# Fitting a minibinder to UDP-N-acetyl-D-glucosamine dehydrogenase

A binder at this site must satisfy exposed backbone groups on strand edges and cover hydrophobic side chains, all among charged neighbours. The target is UDP-N-acetyl-D-glucosamine dehydrogenase from Actinomycetota, possibly one domain of it.

Target sequence: MPGGGGQPRRGHPLPRLLAALDSGRLHITTGCEAPYDICVIAVPTPLRDGVPDLSCVESAGRAVAPHLRPGATVVLESTTYPGTTEDLLGPILEAGSGLRAGRDFRLGYSPERIDPGNPTWRLENTPKAVAGIDPASLAAVRAFYDRITERTVPVSSLRTAELTKLLENTFRQVNIALVNELAMCAGPLGIDIWEAVDAAATKPFGFMPFYPGPGVGGHCLPVDPSYLSWQVRRELHHDVRLVSLANEINEQMPEYVIRRMEKGLGRDLRGASVLVLGLAYKRNTGDVRESPAVHIAELLVRRGARVRAVEPHADSAHLPDDVLLVELTGAEVRAADAVVLATDHDAFDYPLIERNASYLFDARNRCGAADRL

Starting binder: RIIVYIVANSPEDAIDMLEFLIENDDDDDIRFYLYAPAAIESDDDVEEFVEEFEEIVRDFDDDE

A model of the two together, with the target as the first chain:
């Protein structure tokens, strides 16, 4: 039988990465202790109390600057608001090295575009946007990424490249909010939003399908559009109203799911047993950061429900204290007054769930005989 | 030889970028150094980080 309690995060081998560790081609270290030719900074950029928190970028810059030598290249990959590379990271590197960006060392930005688990768009065939503080910096950044991806896309400024990444995530956030709001309208009107989106998706131009869900999660989509909104408010003194509205709509979805479950059961959930299927923010991952499924579980506990959850990819150390992890069995499903499918992991036995649930709310349209968004 | 320092926060966050850089690079002249300042304060922390990293990257589709 499998050696772990859960399934592998990736589902495919990474033999070159293991070989690099074994051969010493990849070293894990306690700090930046020697000169380098290229430094890539890919640290988190969260929000703290609604404000961008760039402390990890600042700390990384301070850590690598003492060993920065003339001709080296530093690249920021972390998602951030326009101006961070040039106005925050650059000065930190200059202060710690005594060198000047552009003149003495190369400074660039190249946002991450990885879609974990995507079988079609892999790292090597996904175009990589690149920018530099000056033409020599752009050339250096491009030369590095050209070794490992099929295509680099030069962008004329650091600020444009930083905005490009925020635009990508804002586009997705706004379109998910659009279909979530339409789902909340469609249900009362007797309309199947999933069928409507599928029908619209048959149009070969001018439409890209996005589907309703219990909200948005991960550290990119809930955070990155707010980075832009914060900067615009601070520097231009107005809101990006579309971002604000999209955030509000998507944040309502956990509560809406609970209201739909209560309507479908014909009772409130106080004292009810609820089985939550999936806690990760995305199928087939163990990442619970900013997860709408976790928020649903928390709301259920606050409503006085007895909450159990099935999450094959994450351990209990990262979960709400009042939520008990269980295995997916017919008995667990039958024992629940309500079952909610919040994260549609491929590993779930969907026939078992459908056969045994007294009431199933399907937030992901994965089950055939269920109440759904 | 080309020396690349990668600054990331955790094994989980670093895996996606390292997979991109190492598994798609055919040139063995590049040496990669991973620094994770939030997770590593000592040599013992390095050993723990390496162990966690190896668990994540292992081919682990064991049906037996």
């Amino acid at each position: 039988m499998p050696g772990g309690g859960g399934q592998p995060r990736r589902g495919h081998p990474l033999p070159r990465l293991l070989a690099a560790l074994d051969s010493g081609r990849l070293h894990i270290t306690t700090g930046c202790e020697a000169p380098y030719d290229i430094c890539v900074i890919a640290v988190p950029t969260p929000l703290r109390d609604g404000v961008p928190d760039l402390s990890c970028v600042e700390s990384a810059g301070r850590a690598v600057a003492p060993h920065l030598r003339p001709g080296a290249t530093v690249v920021l990959e972390s998602t951030t608001y326009p101006g961070t590379t040039e106005d925050l990271l650059g000065p930190i590197l200059e202060a710690g090295s005594g060198l000047r960006a552009g003149r003495d060392f190369r400074l660039g930005y190249s946002p991450e575009r990885i879609d974990p688990g995507n079988p079609t768009w892999r790292l090597e065939n996904t175009p990589k946007a690149v920018a530099g503080i000056d033409p020599a910096s752009l050339a250096a950044v491009r030369a590095f990424y050209d070794r490992i991806t099929e295509r680099t896309v030069p962008v004329s400024s650091l600020r444009t490249a930083e905005l490009t990444k925020l635009l990508e995530n804002t586009f997705r956030q706004v379109n998910i909010a659009l279909v979530n709001e339409l789902a909340m309208c469609a249900g009362p009107l007797g309309i199947d939003i999933w069928e409507a989106v599928d029908a619209a998706a048959t149009k070969p131009f001018g439409f890209m399908p996005f589907y309703p869900g219990p909200g948005v999660g991960g550290h990119c989509l809930p955070v990155d559009p707010s980075y832009l909104s914060w900067q615009v408010r601070r520097e231009l003194h107005h809101d990006v109203r579309l971002v604000s509205l999209a955030n509000e709509i998507n944040e309502q979805m956990p509560e809406y799911v609970i209201r739909r479950m209560e309507k479908g059961l014909g009772r409130d959930l106080r004292g009810a047993s609820v089985l939550v299927l999936g806690l990760a923010y995305k199928r087939n991952t163990g990442d619970v950061r900013e997860s709408p499924a976790v928020h649903i579980a928390e709301l259920l506990v606050r409503r006085g429900a007895r909450v159990r959850a099935v999450e094959p990819h994450a351990d209990s150390a990262h979960l709400p204290d009042d939520v008990l992890l269980v295995e997916l069995t017919g008995a667990e499903v039958r024992a629940a007054d309500a079952v909610v499918l919040a994260t549609d992991h491929d590993a779930f036995d969907y026939p078992l769930i459908e056969r045994n649930a007294s009431y199933l709310f399907d937030a992901r349209n994965r089950c055939g005989a269920a109440d759904r968004l | 030889r080309i020396i690349v320092y990668i600054v990331a926060n955790s094994p989980e966050d670093a895996i996606d970028m390292l997979e991109f850089l190492i598994e798609n690079d055919d040139d063995d002249d590049i040496r990669f150094y991973l620094y994770a300042p939030a997770a590593i304060e000592s040599d013992d922390d390095v050993e723990e980080f390496v162990e966690e990293f190896e668990e994540i990257v292992r081919d682990f589709d064991d049906d037996e």

The 64-residue binder pairs two strands with the target's and lays two helices alongside. All structures and outcomes here are computed predictions, not experimental measurements.

Each round mutates the working design, the best so far, and mutations are discarded unless stated otherwise. Target residues are marked "target"; all others are the binder's.

## Round 1: I3V, F32E, Y33W

Strand residues I3, F32 and Y33 touch target Y36, L26 and H27, respectively. What do I3V, F32E and Y33W do?

Result: The modelled interface deteriorates sharply. No reliable placement emerges. A charge beside target L26 is a plausible, unisolated cause.

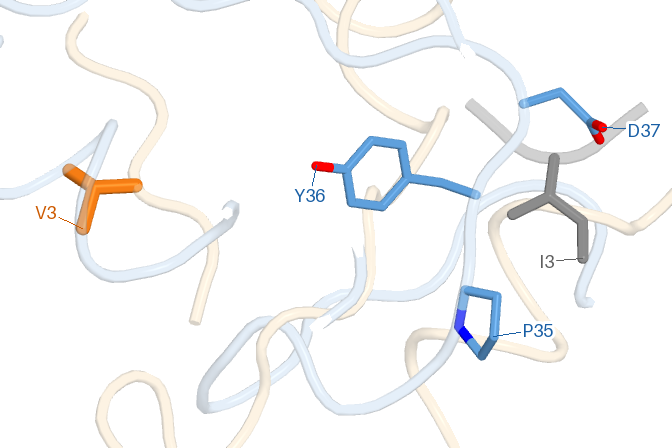
I3V overlaid on the earlier pose, old side chain gray and new orange, with target P35, Y36 and D37 in blue. The close-ups each come from a single predicted structure, whose polar contacts are dashed; a bond that most other predictions lack is treated as absent in the text.

## Round 2: S42D, E54R

Loop residue S42 grazes target T30, while E54 on the second helix lies near target D22. How do S42D and E54R fare?

Result: The pair is expected to help and is kept. D42 remains peripheral, whereas R54 forms a salt bridge with target D22, probably turning repulsion into attraction.

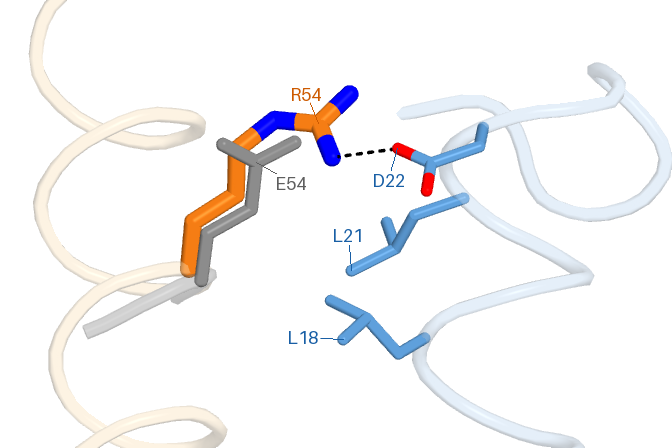
E54R with target L18, L21 and D22.

## Round 3: I3K, Y5F, I40L

First-strand I3 touches target Y36, Y5 meets target C32, Y36 and C39, and loop residue I40 skims target T29 and T30. What follows from I3K, Y5F and I40L?

Result: The modelled interface improves, and all three carry forward. K3 preserves its contacts, and L40 stays marginal. F5 exchanges target C39 for target G31 and V64, so shedding the hydroxyl may suit this largely nonpolar spot.

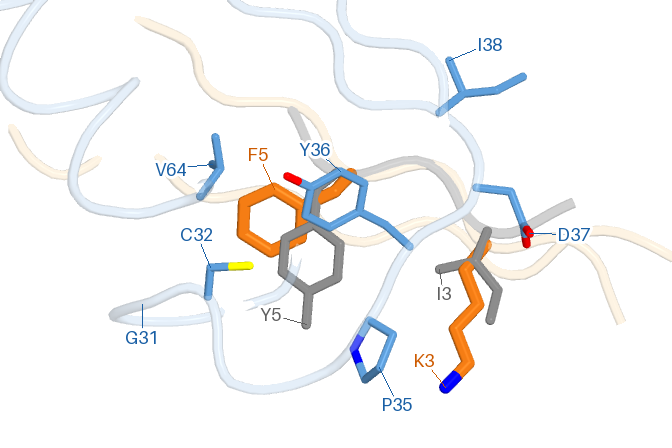
Y5F and I3K with target G31, C32, Y36 and V64.

## Round 4: I15F, L18I, I22M

Along the first helix, I15 touches target P13 and L17, L18 meets target L26, and I22 meets target A20. What about I15F, L18I and I22M?

Result: This variant is more likely to bind, by the model, and becomes the working design. F15 and I18 share target L17, while M22 spans target A20 and R25. Together they may fit the hydrophobic surface more closely.

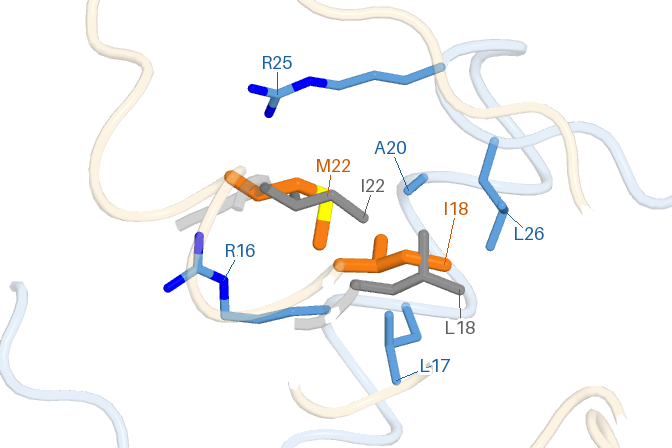
I22M and L18I with target L17, A20, R25 and L26.

## Round 5: E23S, L34I, D61I

First-helix E23 forms a salt bridge with target R16, L34 pairs with the backbone of target H27 and T29, and D61 grazes target P15. How do E23S, L34I and D61I compare?

Result: They are expected to hurt greatly. I34 and I61 add hydrophobic contacts, but S23 makes only a backbone hydrogen bond to target R16. Losing the charge pair may outweigh the additions.

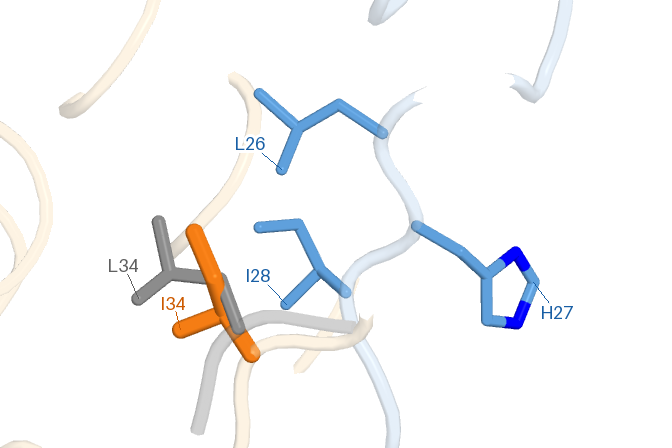
L34I with target L26, H27 and I28.

## Round 6: K3R, M17V

K3 rests against target Y36, and first-helix M17 reaches target V40, F144 and I148. What happens with K3R and M17V?

Result: The modelled interface deteriorates. R3 leaves target Y36 to hydrogen-bond with the backbone of target P35. V17 touches only target L123, perhaps lacking methionine's reach.

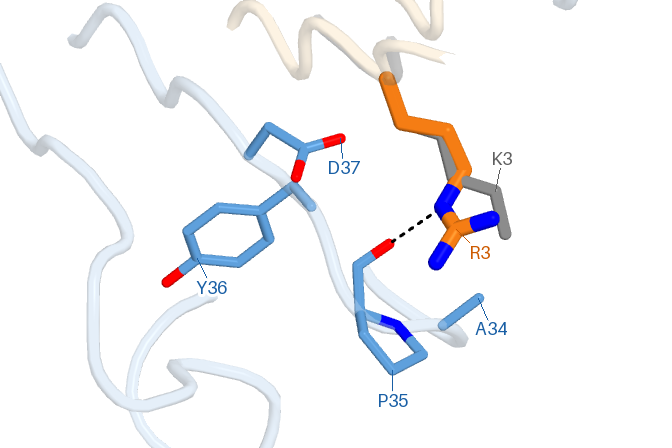
K3R with target P35, Y36 and D37.

## Round 7: I6V, D25Y, L34I

I6 skims target V40, loop residue D25 pairs its charge with target R25, and L34 provides strand pairing. Do I6V, D25Y and L34I matter?

Result: The modelled interface is about as good. V6 meets target V40, and I34 meets target L26. Y25 loses the salt bridge but contacts target R147, possibly compensating.

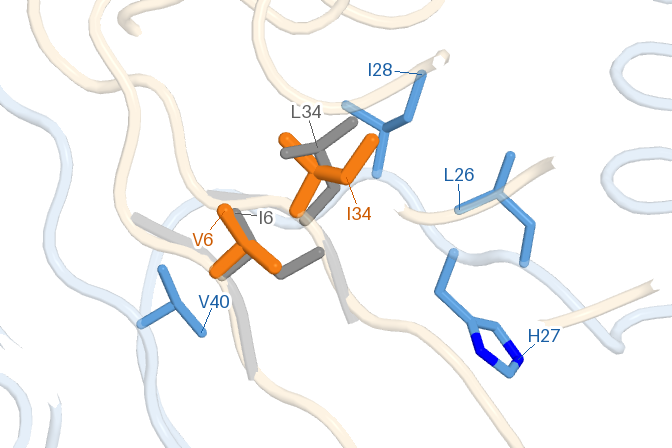
L34I and I6V with target L26, H27 and V40.

## Round 8: V4I, L34I, D61I

V4 touches target F144, L34 pairs with target H27 and T29, and D61 brushes target P15. Where do V4I, L34I and D61I lead?

Result: Predicted binding hardly changes. I4 loosens its contact, I34 adds target L26, and I61 has no steady partner. Since L34I and D61I are tolerated here, E23S becomes the likely problem in round 5.

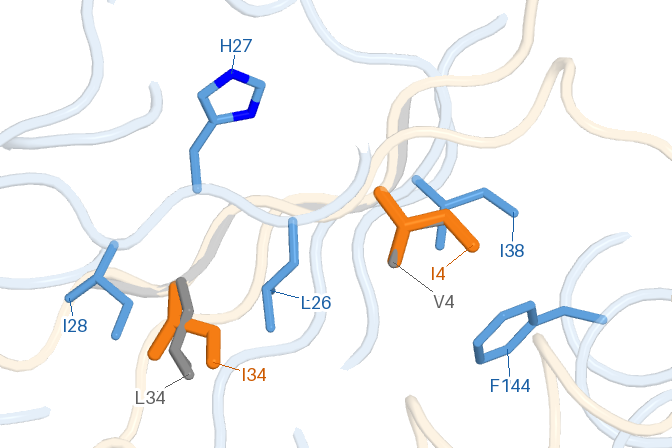
L34I and V4I with target L26, I38 and F144.

## Round 9: L21I, E23S, D61I

First-helix L21 sits against target F144, R147 and I148, E23 pairs with target R16, and D61 borders target P15. What do L21I, E23S and D61I bring?

Result: The variant is far less likely to bind, by the model. The binder shifts, placing I21 on target L17 and L26, S23 on target I148, and I61 on target L14. The first helix may have lost two anchors.

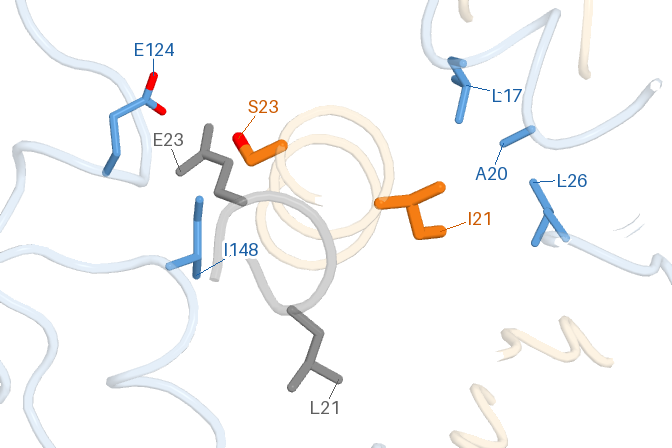
L21I and E23S with target L17, L26 and I148, the old binder overlaid on the new pose.

## Round 10: D16Y, E19H, F49R

In the helices, D16 grazes target L123, E19 touches target P13 and pairs with target R16, and F49 covers target I28. How do D16Y, E19H and F49R perform?

Result: The combination is expected to hurt. Y16 stays marginal, H19 loses the salt bridge, and R49 scarcely reaches target I28. Either loss could be responsible.

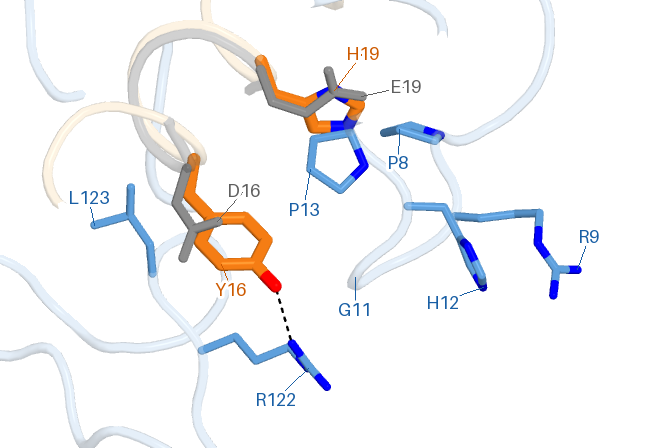
E19H and D16Y with target P13 and L123.

## Round 11: D28E, Y35T, R54I

D28 and R54 form salt bridges with target R25 and D22, respectively, while second-strand Y35 covers target T30 and G31. What comes of D28E, Y35T and R54I?

Result: The modelled interface deteriorates severely. E28 keeps its bridge, T35 hydrogen-bonds to the backbone of target T29, and I54 loses steady contact. The missing ring and positive charge may both matter.

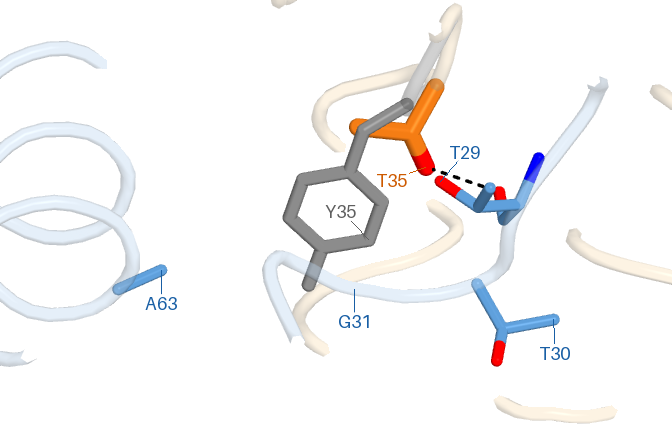
Y35T with target T29, T30 and G31.

## Round 12: I18R, F49Y

I18 touches target L17, and F49 touches target I28. What if they become more polar through I18R and F49Y?

Result: The design is much less likely to bind, by the model. Both keep their partners, but the pose shifts, perhaps because arginine's charge is costly to bury.

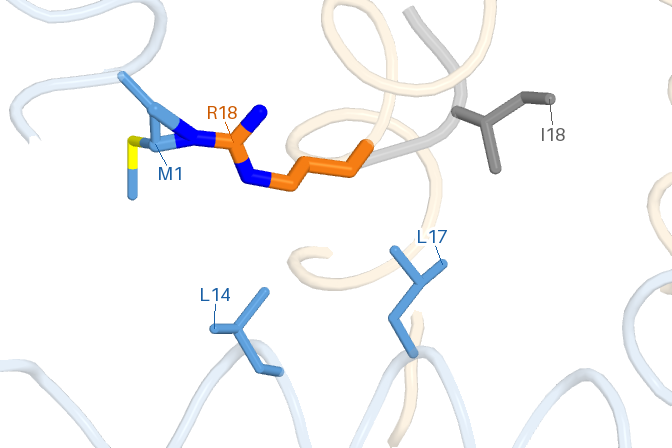
I18R with target L14 and L17, the old binder overlaid on the new pose.

## Round 13: Y33F, D43E, F49L

Y33 lies on target H27 and T29, D43 hydrogen-bonds to target T30, and F49 meets target I28. What changes with Y33F, D43E and F49L?

Result: The modelled interface holds roughly level. F33 keeps both contacts, suggesting the hydroxyl is dispensable. E43 and L49 only graze their partners.

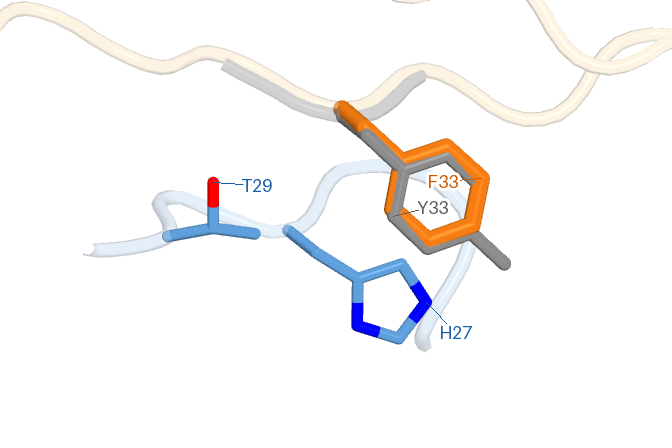
Y33F with target H27 and T29.

## Round 14: A8W, L40W, V46F

A8 skims target A42, while L40 brushes target I28 and V46 rests on it. What does the added bulk of A8W, L40W and V46F do?

Result: It is expected to hurt badly. Neither tryptophan finds substantial contact, F46 moves to target T29 and T30, and K3 loses target Y36. Crowding is possible, though the contacts leave the cause unclear.

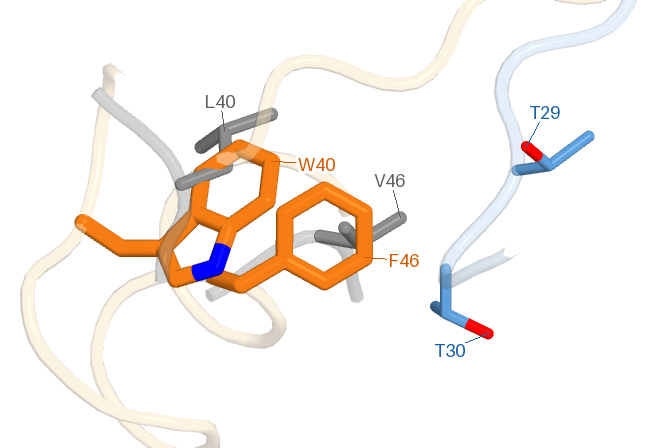
V46F and L40W with target T29 and T30, the old binder overlaid on the new pose.

## Round 15: M17L, F32L, R54E

M17 spans target V40, F144 and I148, F32 touches target L26, and R54 pairs with target D22. How do M17L, F32L and R54E turn out?

Result: The modelled interface deteriorates. L32 preserves its contacts, but L17 keeps only target V40, and E54 again faces a like charge. Lost reach and repulsion are both plausible causes.

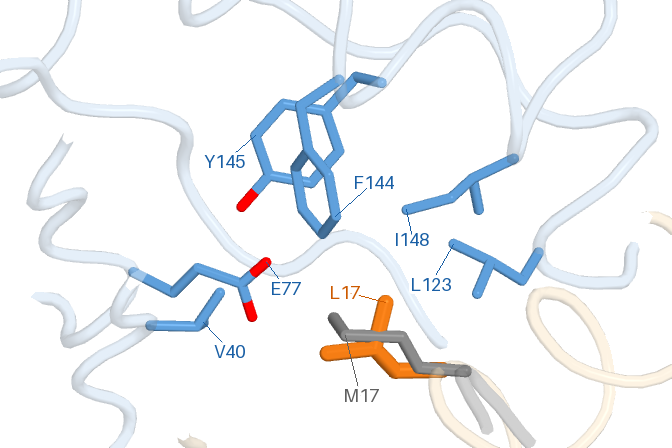
M17L with target V40, F144 and I148.

## Round 16: K3N, F5Y, N24Y

K3 touches target Y36, F5 nestles among target G31, C32, Y36, C39 and V64, and N24 hydrogen-bonds to the backbone of target R147. What about K3N, F5Y and N24Y?

Result: This variant is less likely to bind, by the model. Y24 gains packing, but N3 loses target Y36, Y5 loses target G31 and V64, and M17 loses target F144 and I148. This fits a preference for F5 without isolating it.

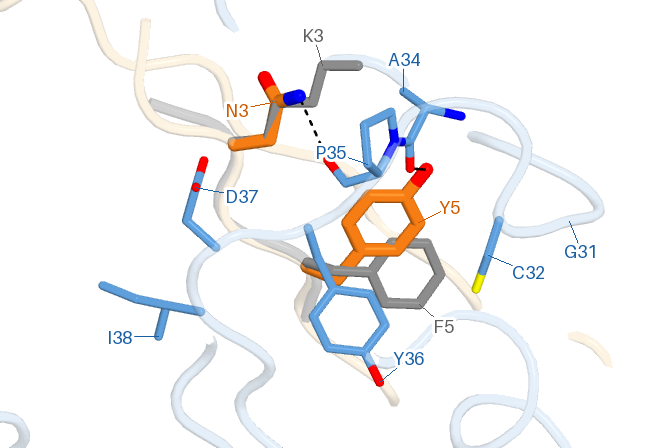
F5Y and K3N with target A34, P35 and Y36.

## Round 17: I6V, L34I, F60E

I6 grazes target V40, L34 pairs with target H27 and T29, and second-helix F60 touches target H12. What effect do I6V, L34I and F60E have?

Result: They are expected to make little difference. V6 meets target V40, I34 adds target L26, and E60 merely brushes target L14, suggesting this helix end contributes little.

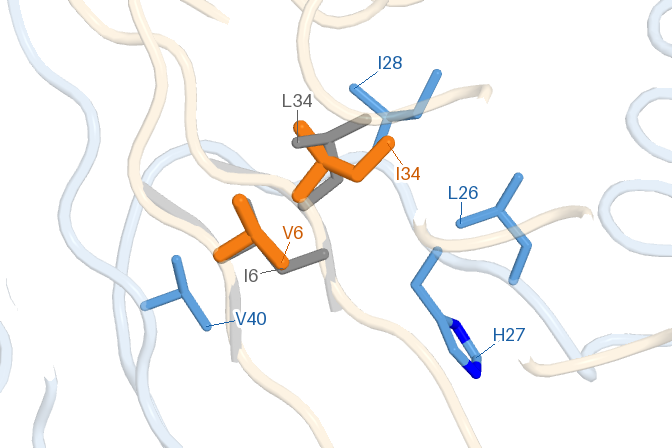
L34I and I6V with target L26, I28 and V40.

## What the predictions favor

The best design comes from round 4 and carries I3K, Y5F, I15F, L18I, I22M, I40L, S42D and E54R. By the model, it is far more likely to bind than the start.

Final binder: RIKVFIVANSPEDAFDMIEFLMENDDDDDIRFYLYAPAALEDDDDVEEFVEEFREIVRDFDDDE

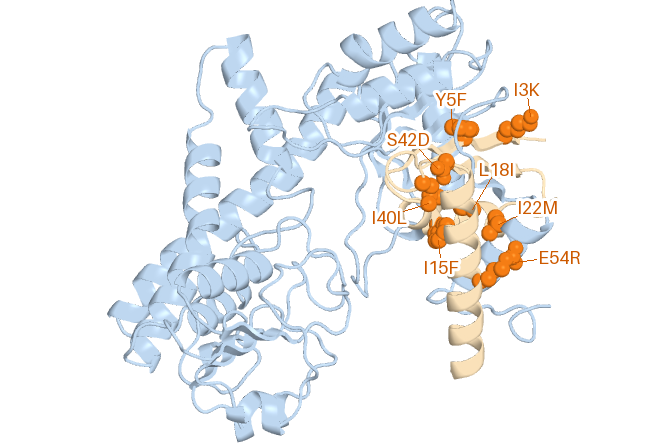
The final complex, target pale blue and binder pale orange, with mutated side chains as orange spheres.

Because mutations come in groups, individual preferences are inferences. The predictions favor backbone pairing through positions 3, 5, 7, 32 and 34, with phenylalanine at 5 and a ring at 35. On the first helix they favor hydrophobic residues at 15, 18 and 22, plus M17 and L21 against target F144 and I148. They also favor complementary charges: E19 and E23 for target R16, and R54 for target D22.

Conservative changes at 4, 6 and 34 appear tolerated, as does Y33F. The predictions discourage charges at 18 or 32, shorter side chains at 17, combined bulk at 8, 40 and 46, and breaking the salt bridges to target R16 and D22.